# A nanobody against *Francisella tularensis* adenosine deaminase: notes on an interface, one mutation at a time

One phenylalanine stands out on the targeted face of adenosine deaminase from *Francisella tularensis*, an enzyme that converts adenosine to inosine. It sits between a tyrosine and a histidine, and several binder loops converge on it. The sequence used, which may be one domain of the protein, was:

Target: MQTKEGLERVAFEFVEDHALDNVIYVEARFCPYFHRNQDLSYAEIIESISAGFARAKQKYDIEAGILVCGMYSLSDDINLELAELCTKYSQIVGYDVAGMDIAGDVSKVLPRTLEFLRNNNVKFTVHSGEFSSISNIKASILSGASRIGHGCNLYKTKDLDLLCEVIALLIDRNIHIESNVSSNVALGIVDSFENHSYQKMLADNISIALNTDDRLMLRNITMTDEYYNAYLKNNLSFEIWLL

The binder was a nanobody, a single antibody domain that makes contact mainly through three loops (CDR1 to CDR3). Its residues are numbered sequentially along the chain, not by an antibody scheme.

Starting nanobody: QVQLVESGGGLVQPGGSLRLSCAASGSDFSRNIMGWYRQAPGKQRELVAHIAPNDQTNYADSVKGRFTISRDNAKNTVYLQMNSLKPEDTAVYYCNEERPPGLFIGSRSGGPYFSWGQGTQVTVSS

Predicted starting complex, target first:
């Protein structure tokens, strides 16, 4: 059973662990819907986590923010309710549409949620191009996403005009690709399909952010010729993972 | 490791009924979204129904009023009761388990994951 005290403690320990790992900014990504019950409202969840962050910030030199996750597998009504939290709490720094993008077009699945996020200038990530085609990546960008989760199917299209269009949109709008790093991938298993697409994205000068599922360590990676050449060497794979 | 095993598929005449079962092992079943998806030949896999840990349900429009998803947390099993079956319901039905990102007591980094069963064939034909 989840309690306000338990959430505060977990939030404190989350930030503490990152501070001890020399992280200076972390985003806690979670879906409040799965923490809610009769005795624990959305407000109480956010406030308890914020209290844990505040206590950790008194002890460590670190900043922490909340990313509220919606899910493809939840209704637009539920996702909209979650998105509304982003305008009520300054500790919520963004929204994330998580889960499996099987439906293939986020704008058709979550139209009211996406409209709300745009109309209220909430920065958001959409997980896309993992279980769907480049078309969902495009739909996510055109819906106003500032970041794309995974995106590993970007280069699988045979429509080169569409590919060029989407790459141009990613660059022109400074949209970041969030790489979901697991321990197996982080140990240099770079020839997995997701990591292969990641290498191509760097070659195409696409901005990439590294994260793990429950924490996000954002660095604005702007590729220079020197950094790009260093990336093509196997040893840089570990530096990009750590950034 | 999570394993999902579907059962209950088969051949049925239009208007008939079937009940699918999916037994889960190796997961924290009660905290996860359980779902049924289906894939007809040559088509993309689509959501049929899912049930969240708080028992909220969601159905595709094409099955509302005919299909019912339920779960038994004591048996780690999710069910799909399919009534008034139509030829258009013919597909392989897949059980799915999805754990969203969360900060849970006693778990610091239970990142999101999902698992699929191997599927069970449902054929609706006269």
């Amino acid at each position: 059973m989840q309690t306000k005290e338990g959430l505060e403690r977990v939030a404190f320990e989350f930030v503490e662990d990152h501070a001890l790992d020399n992280v200076i900014y972390v985003e806690a990504r979670f879906c409040p819907y799965f923490h809610r019950n009769q005795d624990l409202s959305y407000a109480e969840i956010i406030e308890s986590i914020s209290a844990g962050f505040a206590r950790a910030k008194q002890k460590y030199d670190i900043e922490a923010g909340i990313l509220v996750c919606g899910m493809y597998s939840l209704s637009d009504d539920i996702n909209l309710e979650l998105a509304e939290l982003c305008t009520k709490y300054s500790q919520i720094v963004g929204y994330d549409v998580a889960g499996m993008d099987i439906a293939g077009d986020v704008s058709k699945v979550l139209p009211r949620t996406l409209e709300f996020l745009r109309n209220n200038n909430v920065k958001f990530t959409v997980h896309s191009g993992e279980f769907s085609s480049i078309s969902n990546i495009k739909a996510s960008i055109l819906s106003g996403a500032s970041r794309i989760g995974h995106g590993c199917n970007l280069y699988k299209t045979k429509d080169l005009d569409l590919l060029c269009e989407v790459i141009a949109l990613l660059i022109d709008r400074n949209i970041h690709i969030e790489s979901n790093v697991s321990s197996n991938v982080a140990l240099g298993i770079v020839d997995s399909f997701e990591n292969h697409s990641y290498q191509k994205m760097l070659a195409d000068n696409i901005s990439i952010a590294l994260n793990t599922d429950d924490r996000l360590m954002l660095r604005n990676i702007t590729m220079t010729d020197e950094y790009y050449n260093a990336y093509l060497k196997n040893n840089l794979s570990f530096e990009i993972w750590l950034l | 490791q999570v394993q999902l095993v579907e059962s209950g598929g088969g051949l049925v005449q239009p208007g008939g009924s079937l009940r699918l079962s999916c037994a889960a092992s190796g997961s924290d079943f009660s905290r996860n979204i359980m779902g049924w998806y289906r894939q007809a030949p040559g088509k993309q896999r689509e959501l049929v129904a899912h049930i969240a840990p708080n028992d909220q349900t969601n159905y595709a429009d094409s099955v509302k009023g005919r299909f019912t998803i339920s779960r038994d947390n004591a048996k780690n099993t999710v069910y799909l009761q399919m009534n008034s079956l139509k030829p258009e319901d013919t597909a392989v039905y897949y059980c799915n388990e999805e754990r969203p990102p969360g900060l849970f007591i006693g778990s610091r980094s239970g990142g999101p994951y999902f698992s699929w069963g191997q599927g069970t064939q449902v054929t609706v034909s006269s």

The phenylalanine is the target's Phe34. Around it lie a greasy groove (Val10, Phe14, Phe30, Ile49), a polar loop (Tyr72 to Ser75), a patch at Met100 and Ile102, and an acidic edge with Asp17 and Asp21. In the starting model, the binder's CDR2 covered Tyr33, Phe34 and Ser73, while its long CDR3 reached into the groove.

Nothing here was measured in a laboratory: the structures were computed, and each effect was called from a structure prediction model's interface score. Each step changed the working design, meaning the best one so far, and only a mutation that ranked better was carried forward.

## 1. I105M

Ile105 sits in the middle of CDR3. In the starting model it only grazed the target's Arg9 and Val10. The mutation I105M exchanged its branched side chain for a longer, unbranched one that is also hydrophobic.

The mutant ranked about level with the working design, which stayed as it was. Met105 made slight contact with Phe34 instead, while Pro53 lost its packing on Phe34 and Glu98 its packing on Met71. A likely reason for the small effect is that one weakly engaged hydrophobic residue had replaced another.

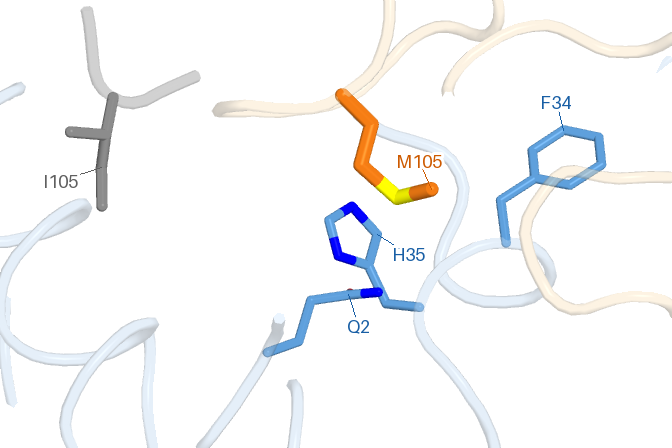
I105M with the old binder laid onto the new pose, near the target's Gln2, Phe34 and His35; the old side chain is gray, the new one orange and the target's residues blue. Each close-up shows one of several predicted models, with close polar atoms joined by dashes; only those that persist from model to model count as bonds in the text.

## 2. P53Q

Pro53 lies in CDR2, where it packed against the target's Phe34. P53Q put a longer, polar side chain at this spot.

By the model, predicted binding was essentially unchanged, and proline was kept. Gln53 still packed on Phe34, although the binder's pose shifted. The retained contact probably accounts for the even result: glutamine brought polarity, but no new partner for it appeared.

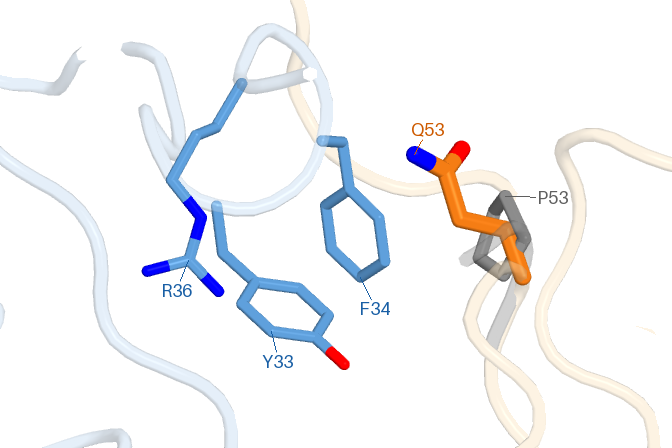
P53Q beside the target's Tyr33, Phe34 and Arg36.

## 3. I105E/G110Y/P112S

Three CDR3 positions changed together. Ile105 grazed Arg9 and Val10, Gly110 made a hydrogen bond through its backbone to the target's Asp214, and Pro112 had no steady contact. The mutations brought in an acid, a large aromatic residue and a small polar one.

The triple mutant was computed to be neither favorable nor unfavorable, so none of it was carried forward. Tyr110 packed on His127, while Glu105 and Ser112 found no steady partner. The pose moved: Leu103 gained Leu7 and His35, and Phe104 gained Ala28, but Pro101 lost its backbone hydrogen bond with Cys31 and its packing on Cys69. Gains and losses may have offset each other, and the separate effects cannot be told apart.

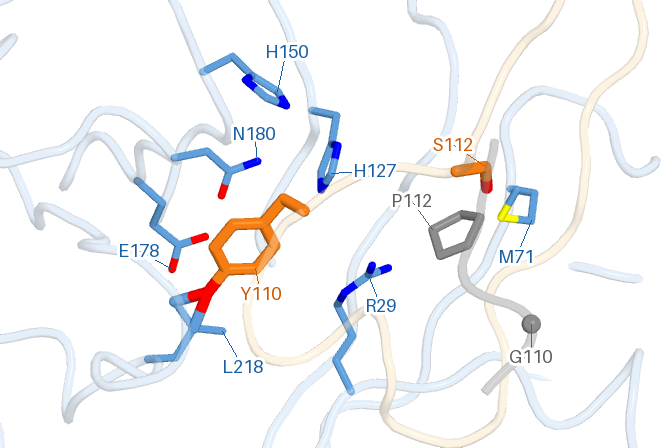
G110Y and P112S with the old binder laid onto the new pose, among target residues including Arg29, Met71, His127 and Glu178.

## 4. I105A

Ile105 changed again, this time alone and to alanine. This removed most of a side chain that had only grazed Arg9 and Val10.

Computed binding neither rose nor fell appreciably, and isoleucine remained. Ala105 had no steady contact with the target, and Glu98 again lost its packing on Met71. Since the original side chain touched so little in this model, there was probably little to lose by trimming it.

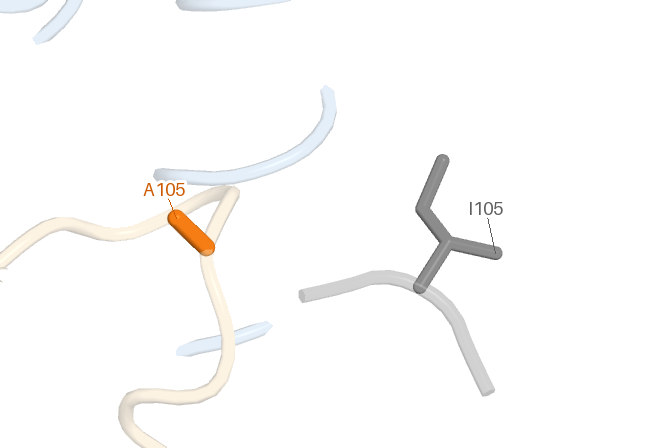
I105A with the old binder laid onto the new pose; no target residue is close enough to be drawn.

## 5. H50N/R108N/F114L

This step joined one CDR2 mutation with two in CDR3. His50 hydrogen-bonded to the backbone of the target's Ser73 and packed on that residue. Arg108 packed on Asp17, and Phe114 on Met100 and Phe131. All three replacements were smaller.

The combination ranked much the same as the working design and was not adopted. Asn50 kept the hydrogen bond to Ser73, and Leu114 kept both of its hydrophobic partners, whereas Asn108 lost steady contact. In the shifted pose, Asn54 gained a hydrogen bond to the backbone of Arg36, and Tyr37 lost Ile102. The survival of the main contacts at positions 50 and 114 may explain the balance, though the mutations were not separated.

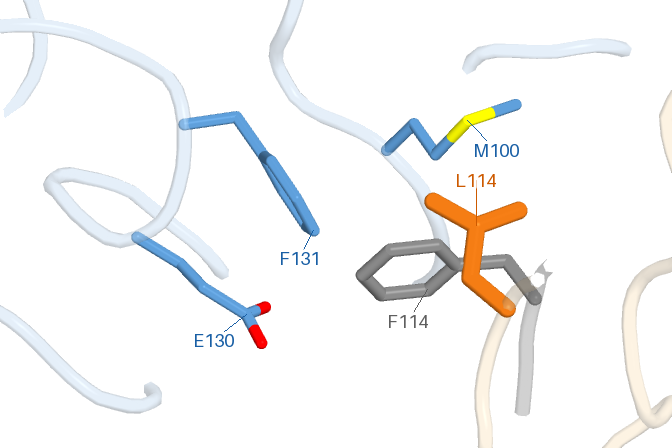
F114L beside the target's Met100, Glu130 and Phe131.

## 6. P53Y/P112F/F114Y

Here Pro53 packed on Phe34, Pro112 had no steady contact, and Phe114 packed on Met100 and Phe131. The mutations placed aromatic rings at positions 53 and 112 and added a hydroxyl group to the ring at 114.

The triple mutant ranked better and became the new working design. Tyr53 kept Phe34 and added a hydrogen bond to the backbone of Arg36. Phe112 packed on Met71, Gly99 and Met100. Tyr114 kept its earlier partners and gained Glu130, including a hydrogen bond. Aromatic rings able to cover hydrophobic surface, two of them with a polar group as well, plausibly suited this mixed region. The credit belongs to the set, since no single member was isolated.

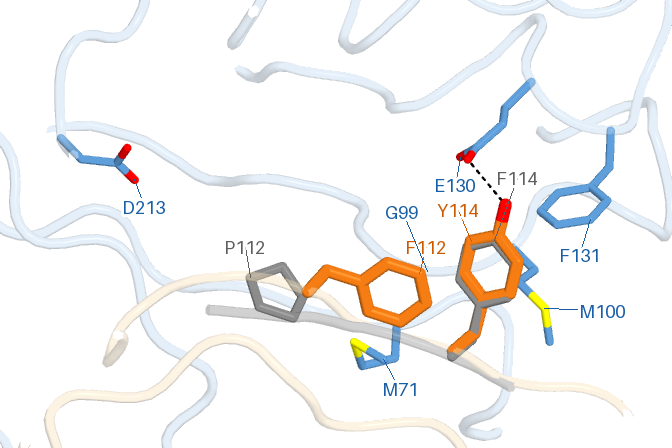
F114Y and P112F among the target's Met71, Gly99, Met100, Glu130, Phe131 and Asp213.

## 7. L103M

Leu103, in CDR3, was set in the greasy groove, packing on Val10, Phe14, Phe30 and Ile49. Its backbone also hydrogen-bonded to His35. L103M kept the position hydrophobic but made the side chain longer and more flexible.

The model ranked the mutant lower, and leucine stayed. Met103 nevertheless touched Leu7, Val10, Ala11, Phe30, His35, Ile49 and Leu243, and the backbone hydrogen bond survived; only Phe14 dropped out. The contacts therefore do not explain the loss. Methionine's greater flexibility is one possible cause.

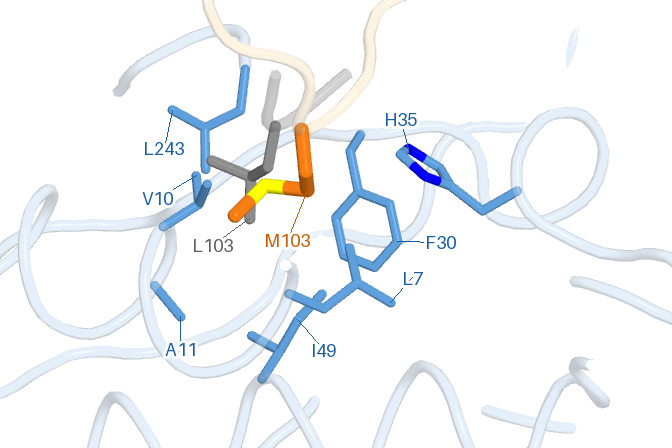
L103M in the groove formed by target residues including Leu7, Val10, Phe30 and Ile49.

## 8. G110S

In the working design, Gly110 no longer had a steady contact with the target. G110S gave this CDR3 position a small polar side chain.

The mutant was less likely to bind, by the model, and glycine was retained. Ser110 made no steady contact either, and Pro101 even gained packing on Met71. Nothing in the contacts accounts for the drop.

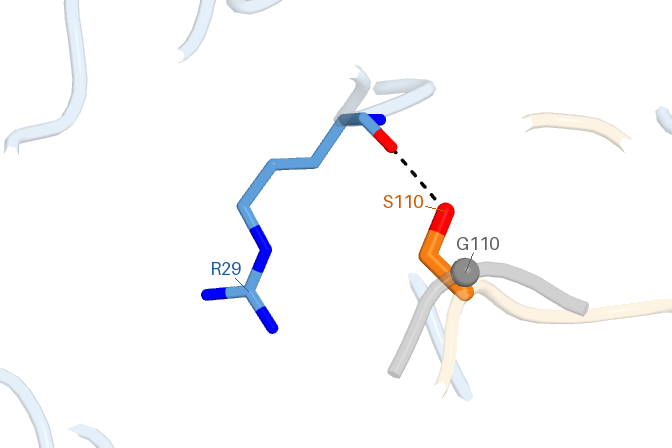
G110S near the target's Arg29.

## 9. I105F

By now Ile105 packed on the target's Val10, a firmer contact than in the starting model. I105F replaced it with a larger aromatic residue.

This was computed to be unfavorable, so isoleucine stayed. Phe105 had no steady contact, and the pose shifted. Elsewhere Ala52 gained Phe34, Tyr53 gained a hydrogen bond to Gln2, and Phe104 gained Met1, which evidently did not compensate. The bulkier ring may have been hard to accommodate where isoleucine had sat.

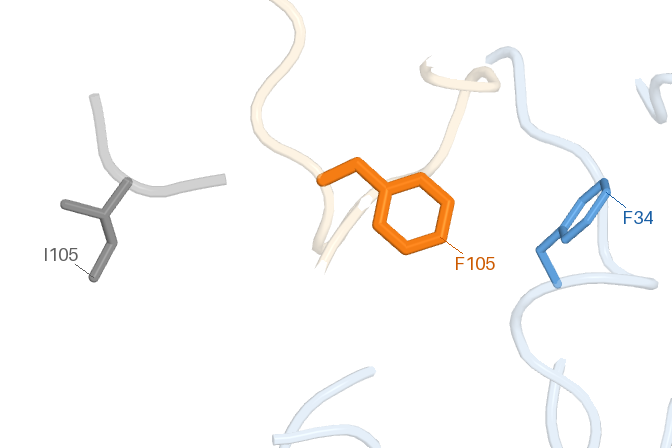
I105F with the old binder laid onto the new pose, near the target's Phe34.

## 10. N54D

Asn54, in CDR2, made only slight contact with the target's Tyr33 in the working design. Arg36 lay nearby. N54D kept the side chain nearly the same size but gave it a negative charge.

The mutant ranked higher, and Asp54 was carried forward. It hydrogen-bonded to Tyr33, packed on it, and formed a salt bridge with Arg36. Opposite charges attract, which is the likely source of the predicted gain.

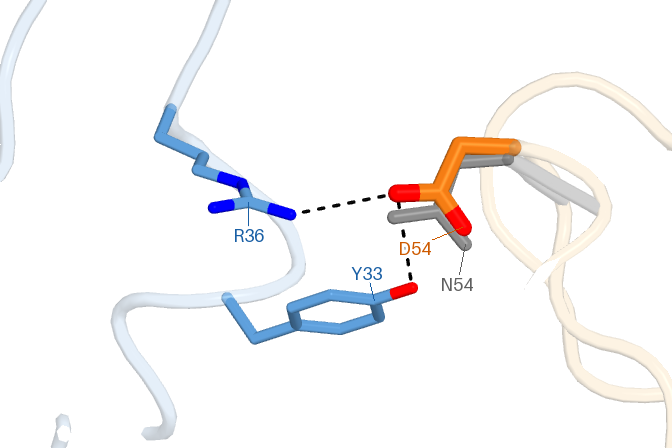
N54D with the old binder laid onto the new pose, beside the target's Tyr33 and Arg36.

## 11. H50S

His50 packed on the target's Ser73 from the start of CDR2. H50S replaced its ring with a much smaller side chain that could still hydrogen-bond.

Computed binding went up, and Ser50 joined the working design. It hydrogen-bonded to the backbone of Ser73. Nearby, Asn58 gained its own hydrogen bond to that backbone and packed on Leu74, and Arg45 gained Ile102. Ile33 lost Ser73, and Tyr53 lost Phe34. The smaller residue probably left room for its neighbors to approach the polar loop.

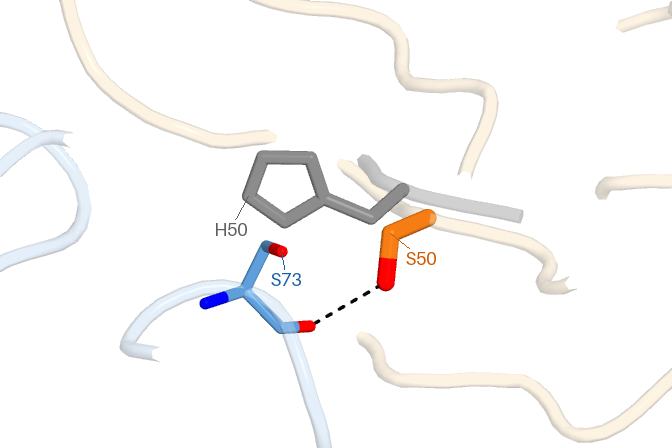
H50S beside the target's Ser73.

## 12. R108K

Arg108, in CDR3, had become well connected along the acidic edge. It formed a salt bridge with the target's Asp21 and hydrogen bonds to His18 and the backbone of Asp17. R108K preserved the positive charge on a differently shaped side chain.

The two versions ranked about equally, so arginine stayed. Lys108 barely reached Asp17, and the other contacts were gone. So large a loss of contacts with so little predicted effect is not explained by the model's structure; this edge may simply have counted for little.

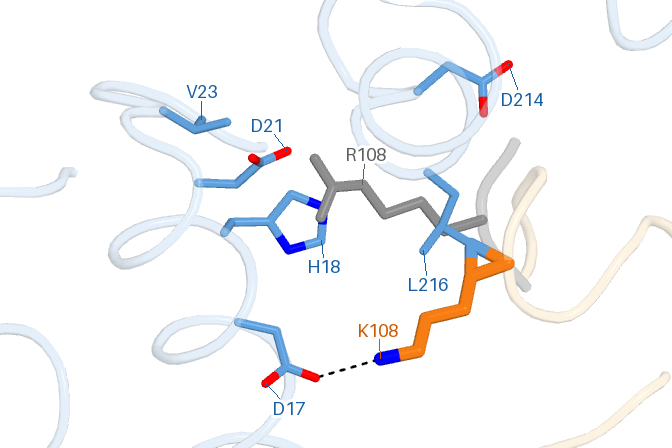
R108K among target residues including Asp17, His18, Asp21 and Asp214.

## 13. S50R

Ser50 hydrogen-bonded to the backbone of Ser73, with Asn58 close by on the same loop. S50R introduced a long, positively charged side chain.

The mutant ranked far worse, and serine was kept. Arg50 still hydrogen-bonded to the backbone of Ser73 and packed on that residue, but Asn58 lost its hydrogen bond there and its packing on Leu74 and Ser75. Tyr53 regained Phe34 and Asn96 gained Met100, without rescuing the score. Arginine's bulk probably crowded out Asn58.

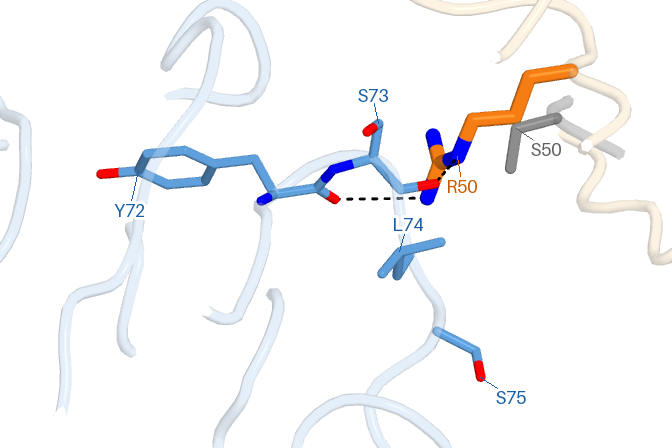
S50R beside the target's Tyr72, Ser73, Leu74 and Ser75.

## 14. D54K

Asp54 held a salt bridge with the target's Arg36 and both hydrogen-bonded to and packed on Tyr33. D54K reversed its charge.

Predicted binding fell sharply, and aspartate remained. Lys54 made only faint contact with Arg36, Asn37 and Gln38. Phe104 also lost Phe53, and Arg108 lost its hydrogen bond to the backbone of Asp17. A positive side chain facing a positive arginine should be repelled, which fits both this result and the gain seen with N54D.

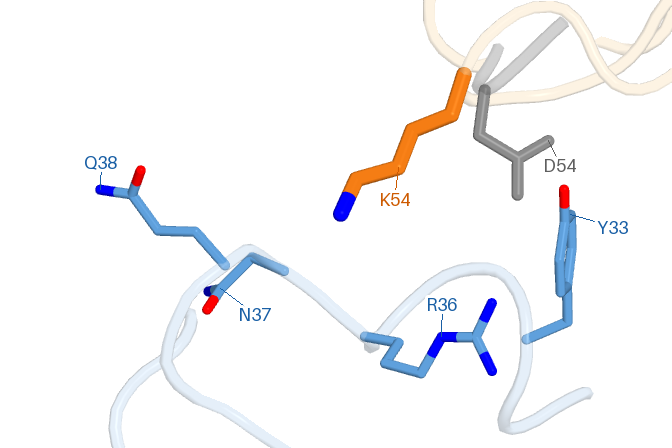
D54K beside the target's Tyr33, Arg36, Asn37 and Gln38.

## The final design

The overall best was the working design from step 11, carrying H50S/P53Y/N54D/P112F/F114Y. It ranked far better than the starting nanobody, and the model was confident of its interface, although actual binding remains unknown.

Final nanobody: QVQLVESGGGLVQPGGSLRLSCAASGSDFSRNIMGWYRQAPGKQRELVASIAYDDQTNYADSVKGRFTISRDNAKNTVYLQMNSLKPEDTAVYYCNEERPPGLFIGSRSGGFYYSWGQGTQVTVSS

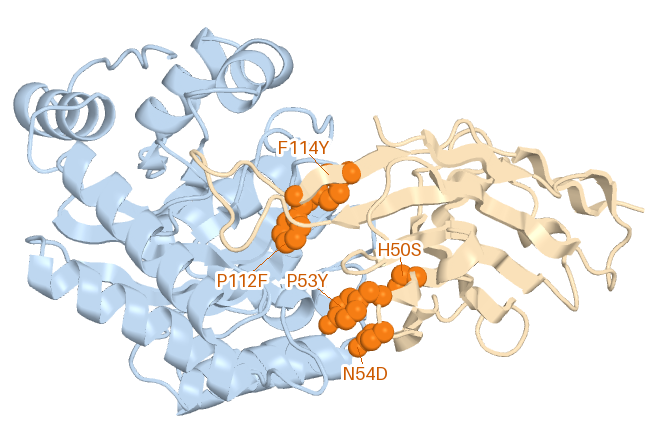
The whole final complex, with the target pale blue, the binder pale orange and the side chains that differ from the start shown as orange spheres.

## What this target wants from a binder

The predictions favor a CDR2 matched closely to the target's polar loop and to Arg36. Position 50 should be small and able to hydrogen-bond to the backbone of Ser73, leaving room for Asn58; a long arginine there is best avoided. Position 54 should be negatively charged to pair with Arg36, and a positive charge should be kept away.

Aromatic residues at 53, 112 and 114 were favored as a set, covering ground from Phe34 to Met100, but their individual shares are unknown. Glutamine at 53, tried alone on the starting design, offered no gain.

In CDR3, leucine at 103 suited the hydrophobic groove better than methionine. Position 105 tolerated several changes in the starting design, yet phenylalanine was unfavorable later, so isoleucine is the safer choice. Glycine at 110 was preferred to serine for reasons the contacts do not show, while tyrosine there was tolerated only as part of a combination. Position 108 seemed forgiving: lysine matched arginine despite making fewer contacts, and asparagine was tolerated alongside other mutations.